# Side-chain replacements in a minibinder against bacterial cytidine deaminase

The target is a bacterial cytidine deaminase.

Target sequence: MGFEINRESLIFDEEHMELLAEAWRVREMAHIIGPTKVGCAVLTLNKRIFSGCNVEHRYRSHDVHAEVNAITNMVSAGERSIEVIAIAAERERFTPCGACMDWIMQFGTEGCKVLVQSRQGESGSMYTANELMPYYPK

Starting binder sequence: SAEEFARLLRLGFPEFGPKKNPEFRRAYREAHKFLKRYIEAEEAGDDGGLTEEDLRRSEQAFRRTLERLQ

Predicted starting complex, target first:
Amino acid sequence: MGFEINRESLIFDEEHMELLAEAWRVREMAHIIGPTKVGCAVLTLNKRIFSGCNVEHRYRSHDVHAEVNAITNMVSAGERSIEVIAIAAERERFTPCGACMDWIMQFGTEGCKVLVQSRQGESGSMYTANELMPYYPK
Amino acid sequence: SAEEFARLLRLGFPEFGPKKNPEFRRAYREAHKFLKRYIEAEEAGDDGGLTEEDLRRSEQAFRRTLERLQ
């Protein structure tokens, strides 16, 4: 489903660009065992930004995904509602995995947007969370 | 072209945007607003009253801001 939807975006508004930049910045802090560093930043309804990177565990089933890290930081600061979530990783044509989409759908607002960028400064993709997980039971 | 202008915005933001320079942020907002209108008009098959000269003028204004901030 995700890779058949082309939501390429050539431009991002200032708010979205700030979020993407934070995702790229925090990505550099990732603790990895596998090959991929991931950064994530969320923008809340109250215009606050929270971010996190993936933290991989020697027992790989215990890995913390960047999306979960960012969302839990948001919740720990008392915020509960995501307007926009940005993910940065050097991967070709990706979207959040299903487990991360569950987290995003639980905390996302009605129009929650998902931004994905594979290389800083290049075009990216903009989805709604609903179109990435259209049958999510609410 | 619209793609070249878009690339200029994407490449310019990482350098000046995170520093929260208000002149850059204002210039970025204005450029993005114009370019969004321009792209939407092209996709709709409508000139929308926006010309290639308008595009060049907007891009040059943003470029001048980048040069001043160097």
């Amino acid at each position: 489903m995700g890779f058949e939807i082309n939501r390429e975006s050539l431009i991002f508004d200032e708010e979205h660009m700030e979020l993407l930049a934070e995702a790229w910045r925090v990505r550099e802090m990732a603790h990895i065992i596998g090959p991929t560093k991931v950064g994530c930043a969320v923008l809340t309804l109250n215009k606050r930004i929270f971010s996190g990177c993936n933290v991989e565990h020697r027992y790989r089933s215990h890995d913390v995904h960047a999306e979960v890290n960012a969302i839990t930081n948001m919740v720990s600061a008392g915020e509960r509602s995501i307007e926009v979530i940005a993910i940065a990783a050097e991967r070709e044509r990706f979207t959040p995995c299903g487990a991360c989409m569950d987290w995003i759908m639980q905390f996302g607002t009605e129009g929650c947007k998902v931004l994905v960028q594979s290389r800083q400064g290049e075009s990216g993709s903009m989805y709604t969370a609903n179109e990435l997980m259209p049958y999510y039971p609410k | 072209s619209a793609e070249e202008f878009a690339r200029l915005l994407r490449l310019g933001f990482p350098e000046f945007g995170p520093k929260k320079n208000p002149e850059f942020r204002r210039a970025y907002r204005e450029a993005h607003k114009f370019l969004k209108r321009y792209i939407e008009a092209e996709e709709a098959g409508d000139d929308g009253g926006l010309t290639e000269e308008d595009l060049r003028r907007s891009e040059q204004a943003f470029r001048r801001t980048l040069e001043r901030l160097q």

All structures and effects on binding described here are computational predictions, not measurements.

## 1. Phe13Val

Replacing binder Phe13 with valine is predicted to weaken binding. From helix 1, the phenylalanine ring rests against Glu14, Met17 and Glu18 in a target helix. The variant has no reliable modelled placement, but valine is probably too short to cover this surface. The starting sequence remains the working design.

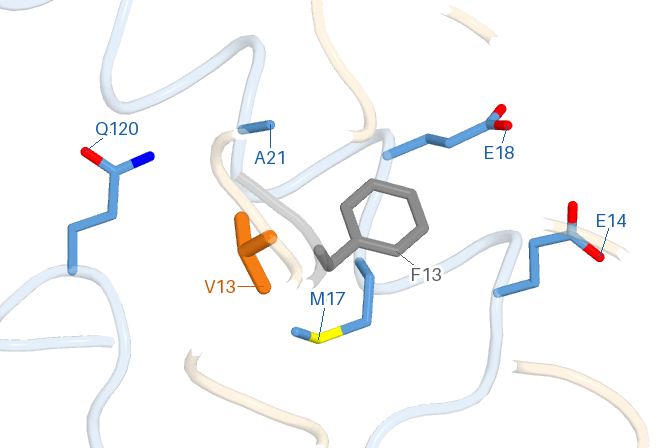
Phe13Val near target Glu14, Met17 and Glu18, with the old side chain in gray, the new one in orange and target residues in blue. Dashes in these pictures mark polar contacts in a single prediction; the text counts only contacts that most of the models share.

## 2. Arg10Thr

Predicted affinity falls sharply with Arg10Thr. Arg10, in binder helix 1, hydrogen-bonds to the backbone of target Leu10 and Gly121 and lies along the Gly121–Ser123 loop. No dependable complex emerges with threonine, whose short, branched side chain plausibly cannot bridge the two target loops. Arginine stays.

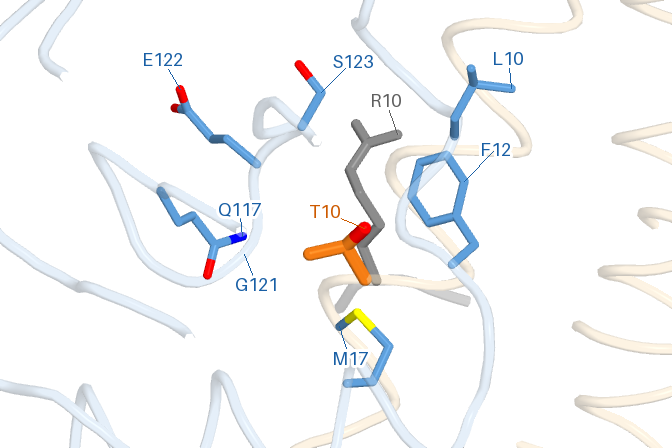
Arg10Thr beside target Leu10, Gly121, Glu122 and Ser123.

## 3. Arg10Thr + Arg25Asn

Arg10Thr + Arg25Asn gives a large predicted loss and is discarded. Besides the bridging arginine, it removes Arg25 of binder helix 2, which forms salt bridges with target Glu14 and Glu18. The binding geometry is uncertain, and because Arg10Thr is already costly alone, the effect of Asn25 cannot be judged.

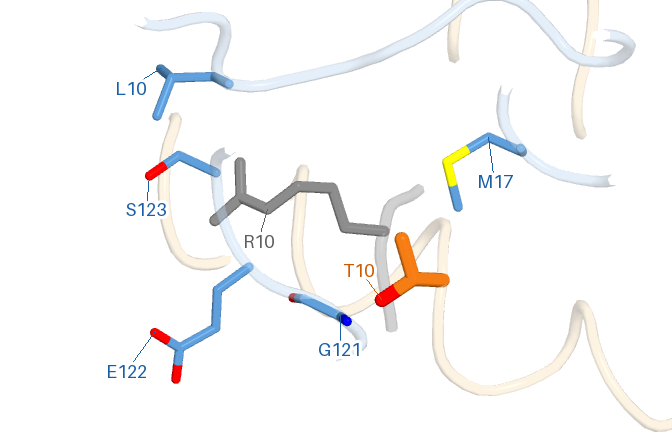
The Arg10Thr replacement with target Leu10, Met17 and Gly121–Ser123.

## 4. Arg10Asn + Leu11Gln

The pair Arg10Asn + Leu11Gln is predicted to strengthen binding. Binder Asn10 still links the two target loops, hydrogen-bonding to the backbone of Leu10 and Glu122, although it does not reach Ser123. Binder Gln11 sits against target Gly121, as leucine does. Elsewhere, binder Ile39 picks up target Leu10, and binder Lys36 draws back from target Ile11.

An amide can both donate and accept hydrogen bonds, which may suit this exposed backbone, but neither replacement can be credited separately. Both enter the working design.

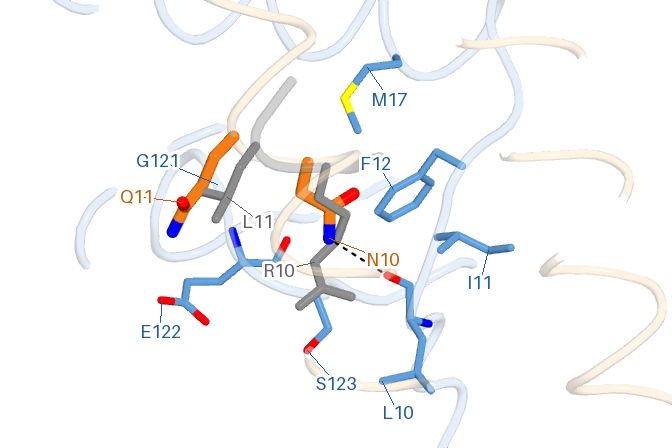
Arg10Asn + Leu11Gln near target Leu10, Gly121 and Glu122.

## 5. Asn10Asp + Lys19Arg

Asn10Asp + Lys19Arg is expected to hurt binding severely and is not adopted. Binder Lys19 has no stable target contact, so suspicion falls on position 10. Aspartate lacks asparagine's hydrogen-bond donor and would put a negative charge near target Glu122. This remains an inference, since the variant cannot be placed with confidence.

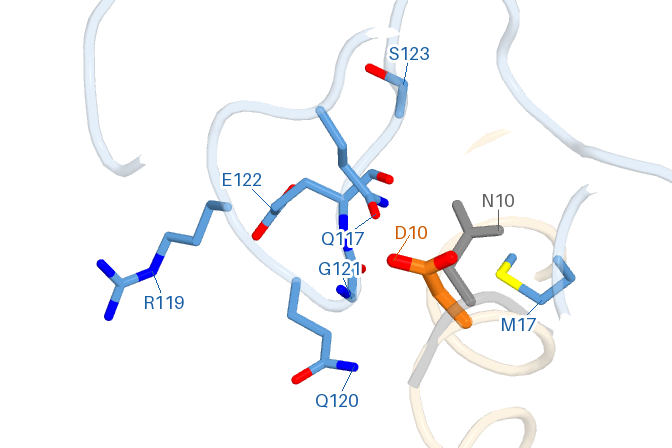
Asn10Asp laid onto the earlier design's pose, near target Gln120, Gly121 and Glu122.

## 6. Ile39Leu

Ile39Leu leaves predicted affinity essentially unchanged. Either side chain at this helix 2 position contacts target Leu10 and Ile11, suggesting that the hydrophobic patch accepts both shapes. The working design keeps isoleucine.

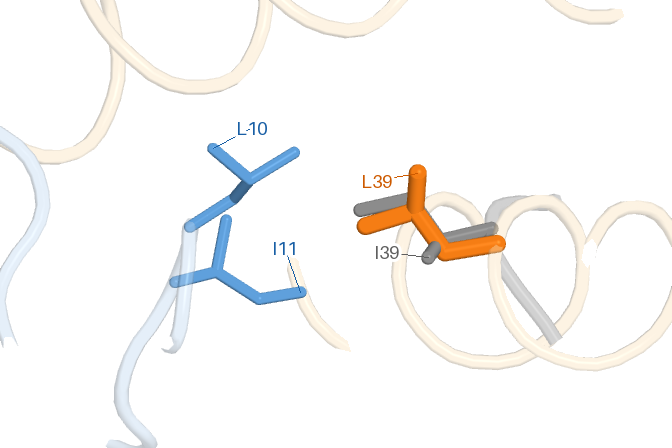
Ile39Leu beside target Leu10 and Ile11.

## 7. Phe13Ile + Lys36Arg

With Phe13Ile + Lys36Arg, predicted affinity falls steeply. Binder Ile13 keeps target Met17 but exchanges Glu14 and Glu18 for Leu20, Ala21 and Gln120, while binder Arg36 settles against target Ile11.

Binder Leu9 and Phe16 gain contacts, but binder His32 loses its hydrogen bond to the target Asp13 backbone, and binder Pro14 and Ile39 leave target Gln120 and Ile11, respectively. Such widespread changes suggest that the binder shifts to a poorer fit. Neither replacement is kept.

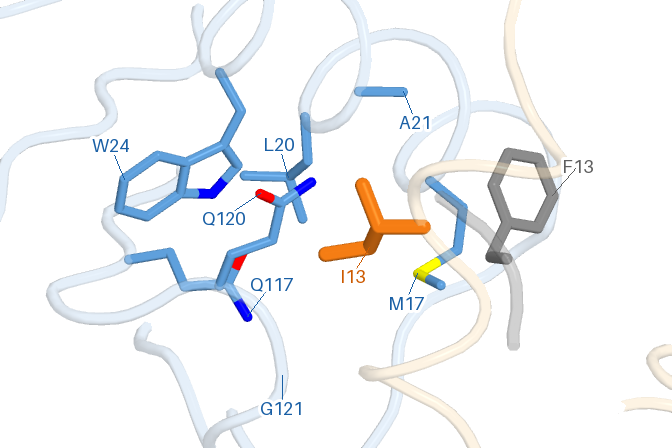
Phe13Ile among target Met17, Leu20, Ala21 and Gln120.

## 8. Arg7Phe + Leu9Met

Arg7Phe + Leu9Met is predicted to diminish binding. In helix 1, Arg7 only grazes target Gly121 and Glu122, and phenylalanine finds no lasting partner. Binder Met9 meets target Ile11 more fully than leucine does, but binder Ile39 loses that contact. Binder Asn10 also loses its bond to the target Glu122 backbone, while binder Gln11 trades packing for a backbone hydrogen bond at target Gly121. Removing a positive charge beside an acidic residue may contribute. The pair is dropped.

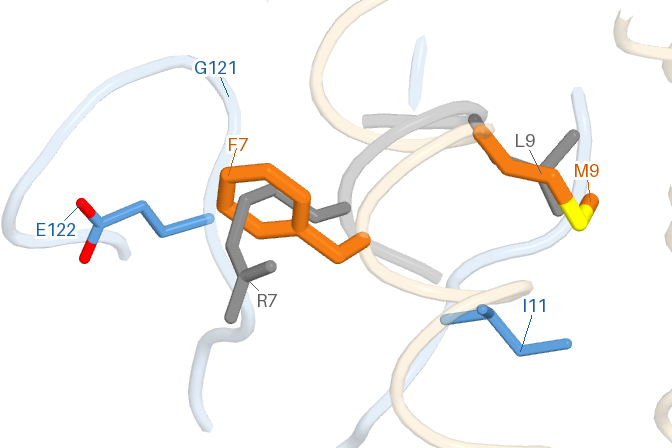
Arg7Phe + Leu9Met with target Ile11, Gly121 and Glu122.

## 9. Phe13Tyr + Leu35Pro

A large predicted loss follows Phe13Tyr + Leu35Pro, so the working design stands. Binder Leu35 normally contacts target Ile11, and proline, lacking a backbone NH, probably distorts helix 2. Tyrosine adds a hydroxyl to the ring facing target Met17. With no trustworthy geometry for the variant, the two effects remain unresolved.

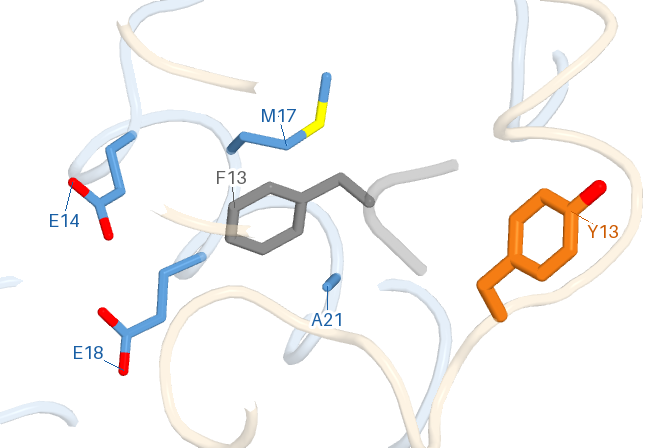
Phe13Tyr superimposed on the earlier design's pose, beside target Glu14, Met17 and Glu18.

## 10. Arg25Gln + Arg29Glu

Arg25Gln + Arg29Glu is predicted to weaken binding greatly. Both helix 2 arginines form salt bridges with target Glu14, and Arg25 also pairs with target Glu18. Afterwards, binder Gln25 offers only a hydrogen bond to Glu14, and binder Glu29 makes no persistent contact. This acidic patch appears to need positive partners, and both arginines are retained.

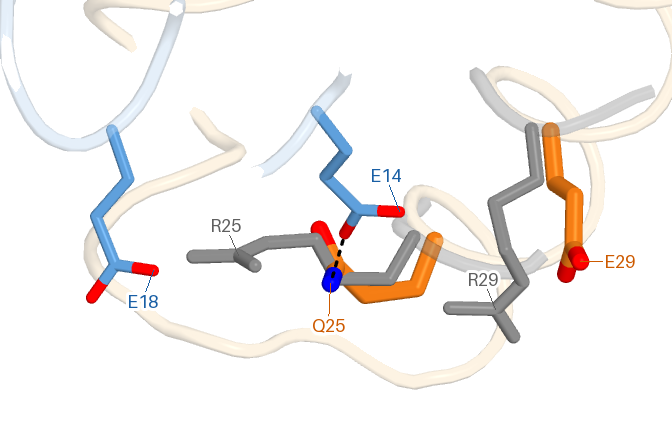
Arg25Gln + Arg29Glu opposite target Glu14 and Glu18.

## 11. Pro14Val

Pro14Val brings a predicted gain and joins the working design. Valine touches target Gln120 just as proline does. Further along helix 1, binder Glu3 now reaches target Leu10, and binder Gln11 hydrogen-bonds to target Glu122 as binder Asn10 lets go of it. Restoring a backbone NH may let the helix sit more favorably against the target loops.

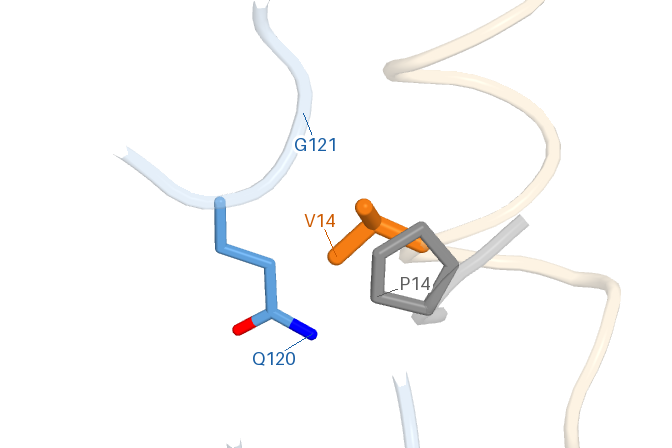
Pro14Val next to target Gln120 and Gly121.

## 12. Ala6Ile + Phe13Met

Ala6Ile + Phe13Met is expected to hurt binding badly and is set aside. Binder Ala6 lies against target Leu10, where isoleucine might be too bulky, and flexible methionine may cover the target helix less well than a flat ring. The variant yields no convincing complex in which to check either idea.

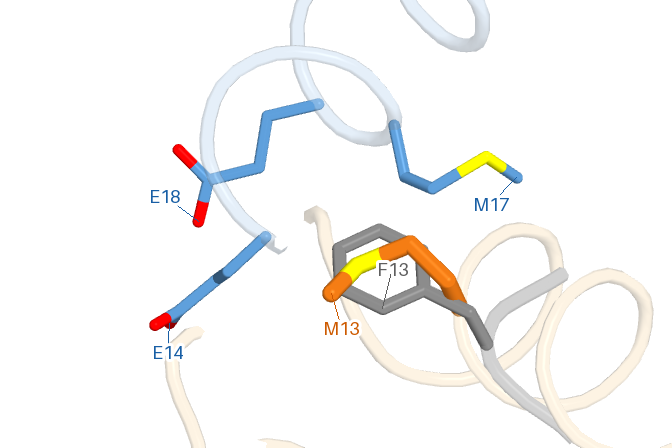
Phe13Met facing target Glu14, Met17 and Glu18.

## 13. Arg25Glu + Arg29Tyr

Predicted affinity falls with Arg25Glu + Arg29Tyr. Neither new side chain engages the target steadily, so the arginines' salt bridges to target Glu14 and Glu18 disappear. Binder Tyr28 and His32 also lose their hydrogen bonds to the backbone of target Phe12 and Asp13. A new salt bridge from binder Lys36 to target Asp13 apparently does not compensate, and the working design is unchanged.

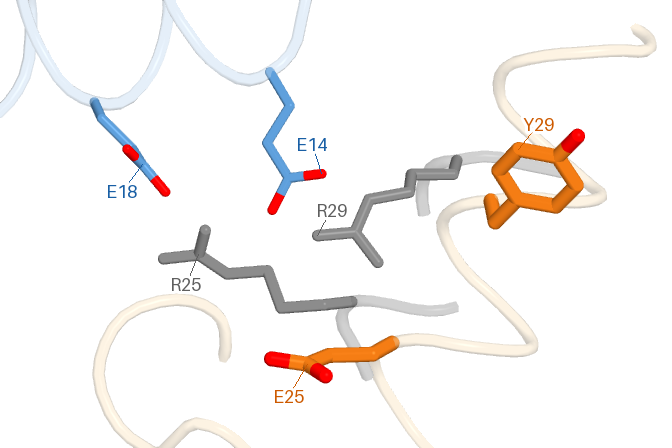
Arg25Glu + Arg29Tyr with target Glu14 and Glu18.

## 14. Phe13Trp + Val14Ile

Phe13Trp + Val14Ile produces a predicted loss. Tryptophan preserves the contacts with target Glu14, Met17 and Glu18, while binder position 14 moves from target Gln120 to Gly121. Binder Gln11 loses its hold on target Gly121 and Glu122, and binder His32 loses a hydrogen bond to the target Phe12 backbone. The extra bulk may displace these neighbors. Neither replacement is carried forward.

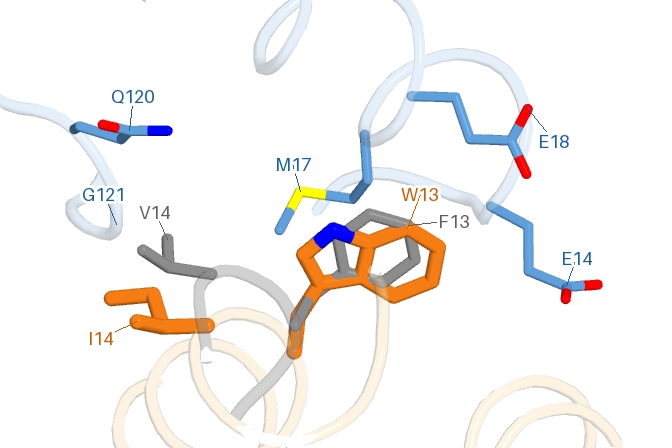
Phe13Trp + Val14Ile near target Glu14, Met17, Glu18, Gln120 and Gly121.

## 15. Phe13Tyr + Arg29Tyr

The variant Phe13Tyr + Arg29Tyr is predicted to diminish binding and is rejected. Binder Tyr13 retains only target Met17, and binder Tyr29 gives up the salt bridge to target Glu14. Binder Arg25 and Gln11 lose their bonds to target Glu18 and Glu122, respectively, although binder Lys36 pairs with target Asp13. Reduced ring packing and the missing charge could both contribute.

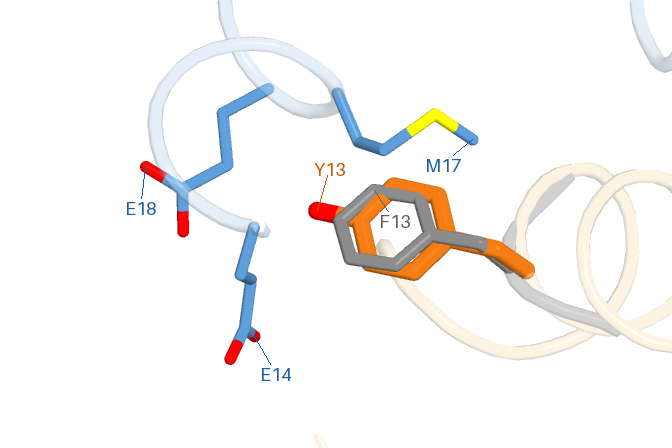
Phe13Tyr alongside target Glu14, Met17 and Glu18.

## 16. Arg7Asn + Gln11Met

Arg7Asn + Gln11Met is expected to hurt binding. Binder Met11 still lies against target Gly121 but cannot reproduce glutamine's hydrogen bond to Glu122. Binder Asn7 brushes Gly121 alone, whereas arginine also approaches Glu122. Both changes take a partner away from this target glutamate, a plausible cause of the loss. Arg7 and Gln11 stay in the working design.

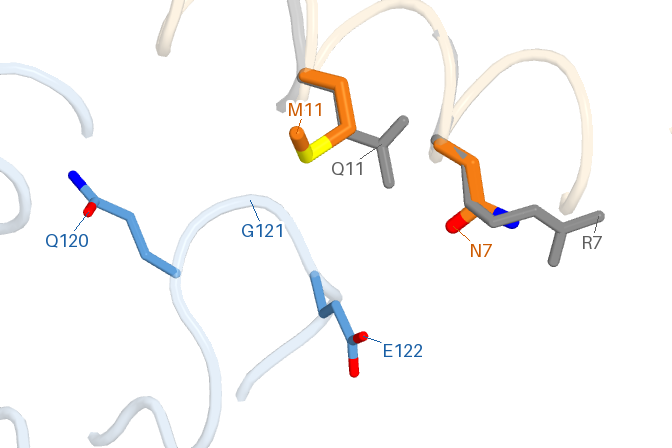
Arg7Asn + Gln11Met beside target Gln120, Gly121 and Glu122.

## 17. Glu3Arg + Asn10Arg

Predicted affinity rises with Glu3Arg + Asn10Arg. Binder Arg3 keeps the contact with target Leu10 and adds a salt bridge to target Glu8. The restored binder Arg10 hydrogen-bonds to the backbone of target Leu10, Gly121 and Glu122 and reaches Ser123 again.

Binder Gln11 switches its hydrogen bond from target Glu122 to the Gly121 backbone, binder Lys36 regains target Ile11, and binder His32 loses its bond to target Phe12. Added positive charge probably suits this acidic surface, though the separate contributions are unknown. Both replacements are kept.

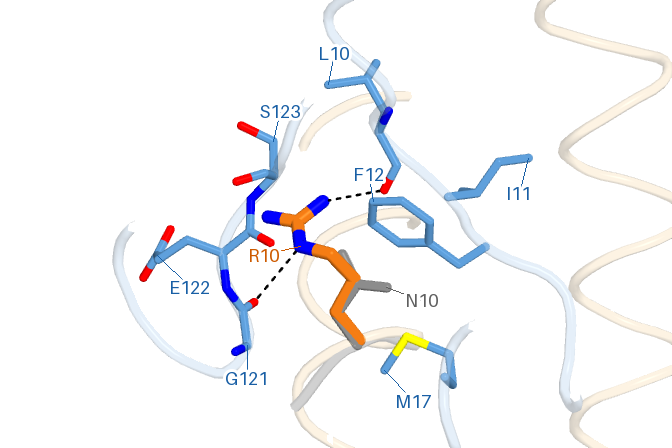
Asn10Arg with target Leu10, Gly121, Glu122 and Ser123.

## Final design and target preferences

The best design carries Glu3Arg + Leu11Gln + Pro14Val and shows a large predicted gain over the start.

Final sequence: SAREFARLLRQGFVEFGPKKNPEFRRAYREAHKFLKRYIEAEEAGDDGGLTEEDLRRSEQAFRRTLERLQ

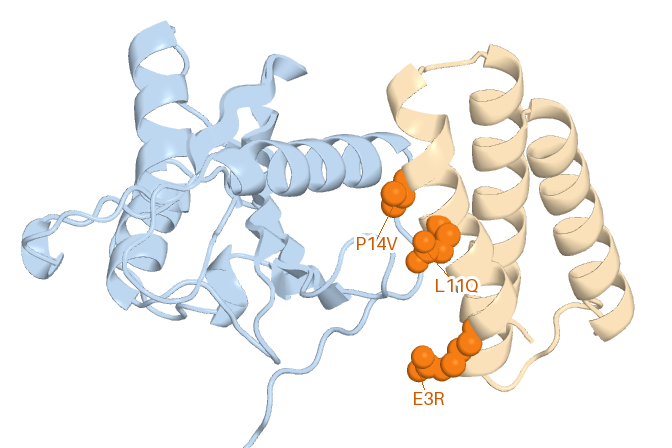
The whole final complex, with the target in pale blue, the binder in pale orange and side chains that differ from the start as orange spheres.

The predictions favor positive charge opposite the target's glutamates: binder Arg25 and Arg29 at target Glu14 and Glu18, Arg3 at target Glu8, and Arg7 at target Glu122. Binder position 10 does best with a hydrogen-bond donor that spans both target loops, either arginine or asparagine, with glutamine beside it at 11.

They also favor phenylalanine at binder position 13 against the target helix around Met17, and valine over proline at 14. Binder Ala6, Leu35 and either isoleucine or leucine at 39 cover target Leu10 and Ile11. Binder Tyr28 and His32, which no variant replaces, hydrogen-bond to the adjoining target backbone.

The clearest choices to avoid are threonine at binder position 10 and valine at 13. Paired replacements also argue, less directly, against other substitutes for Phe13, acidic residues at 10, 25 or 29, and proline within helix 2.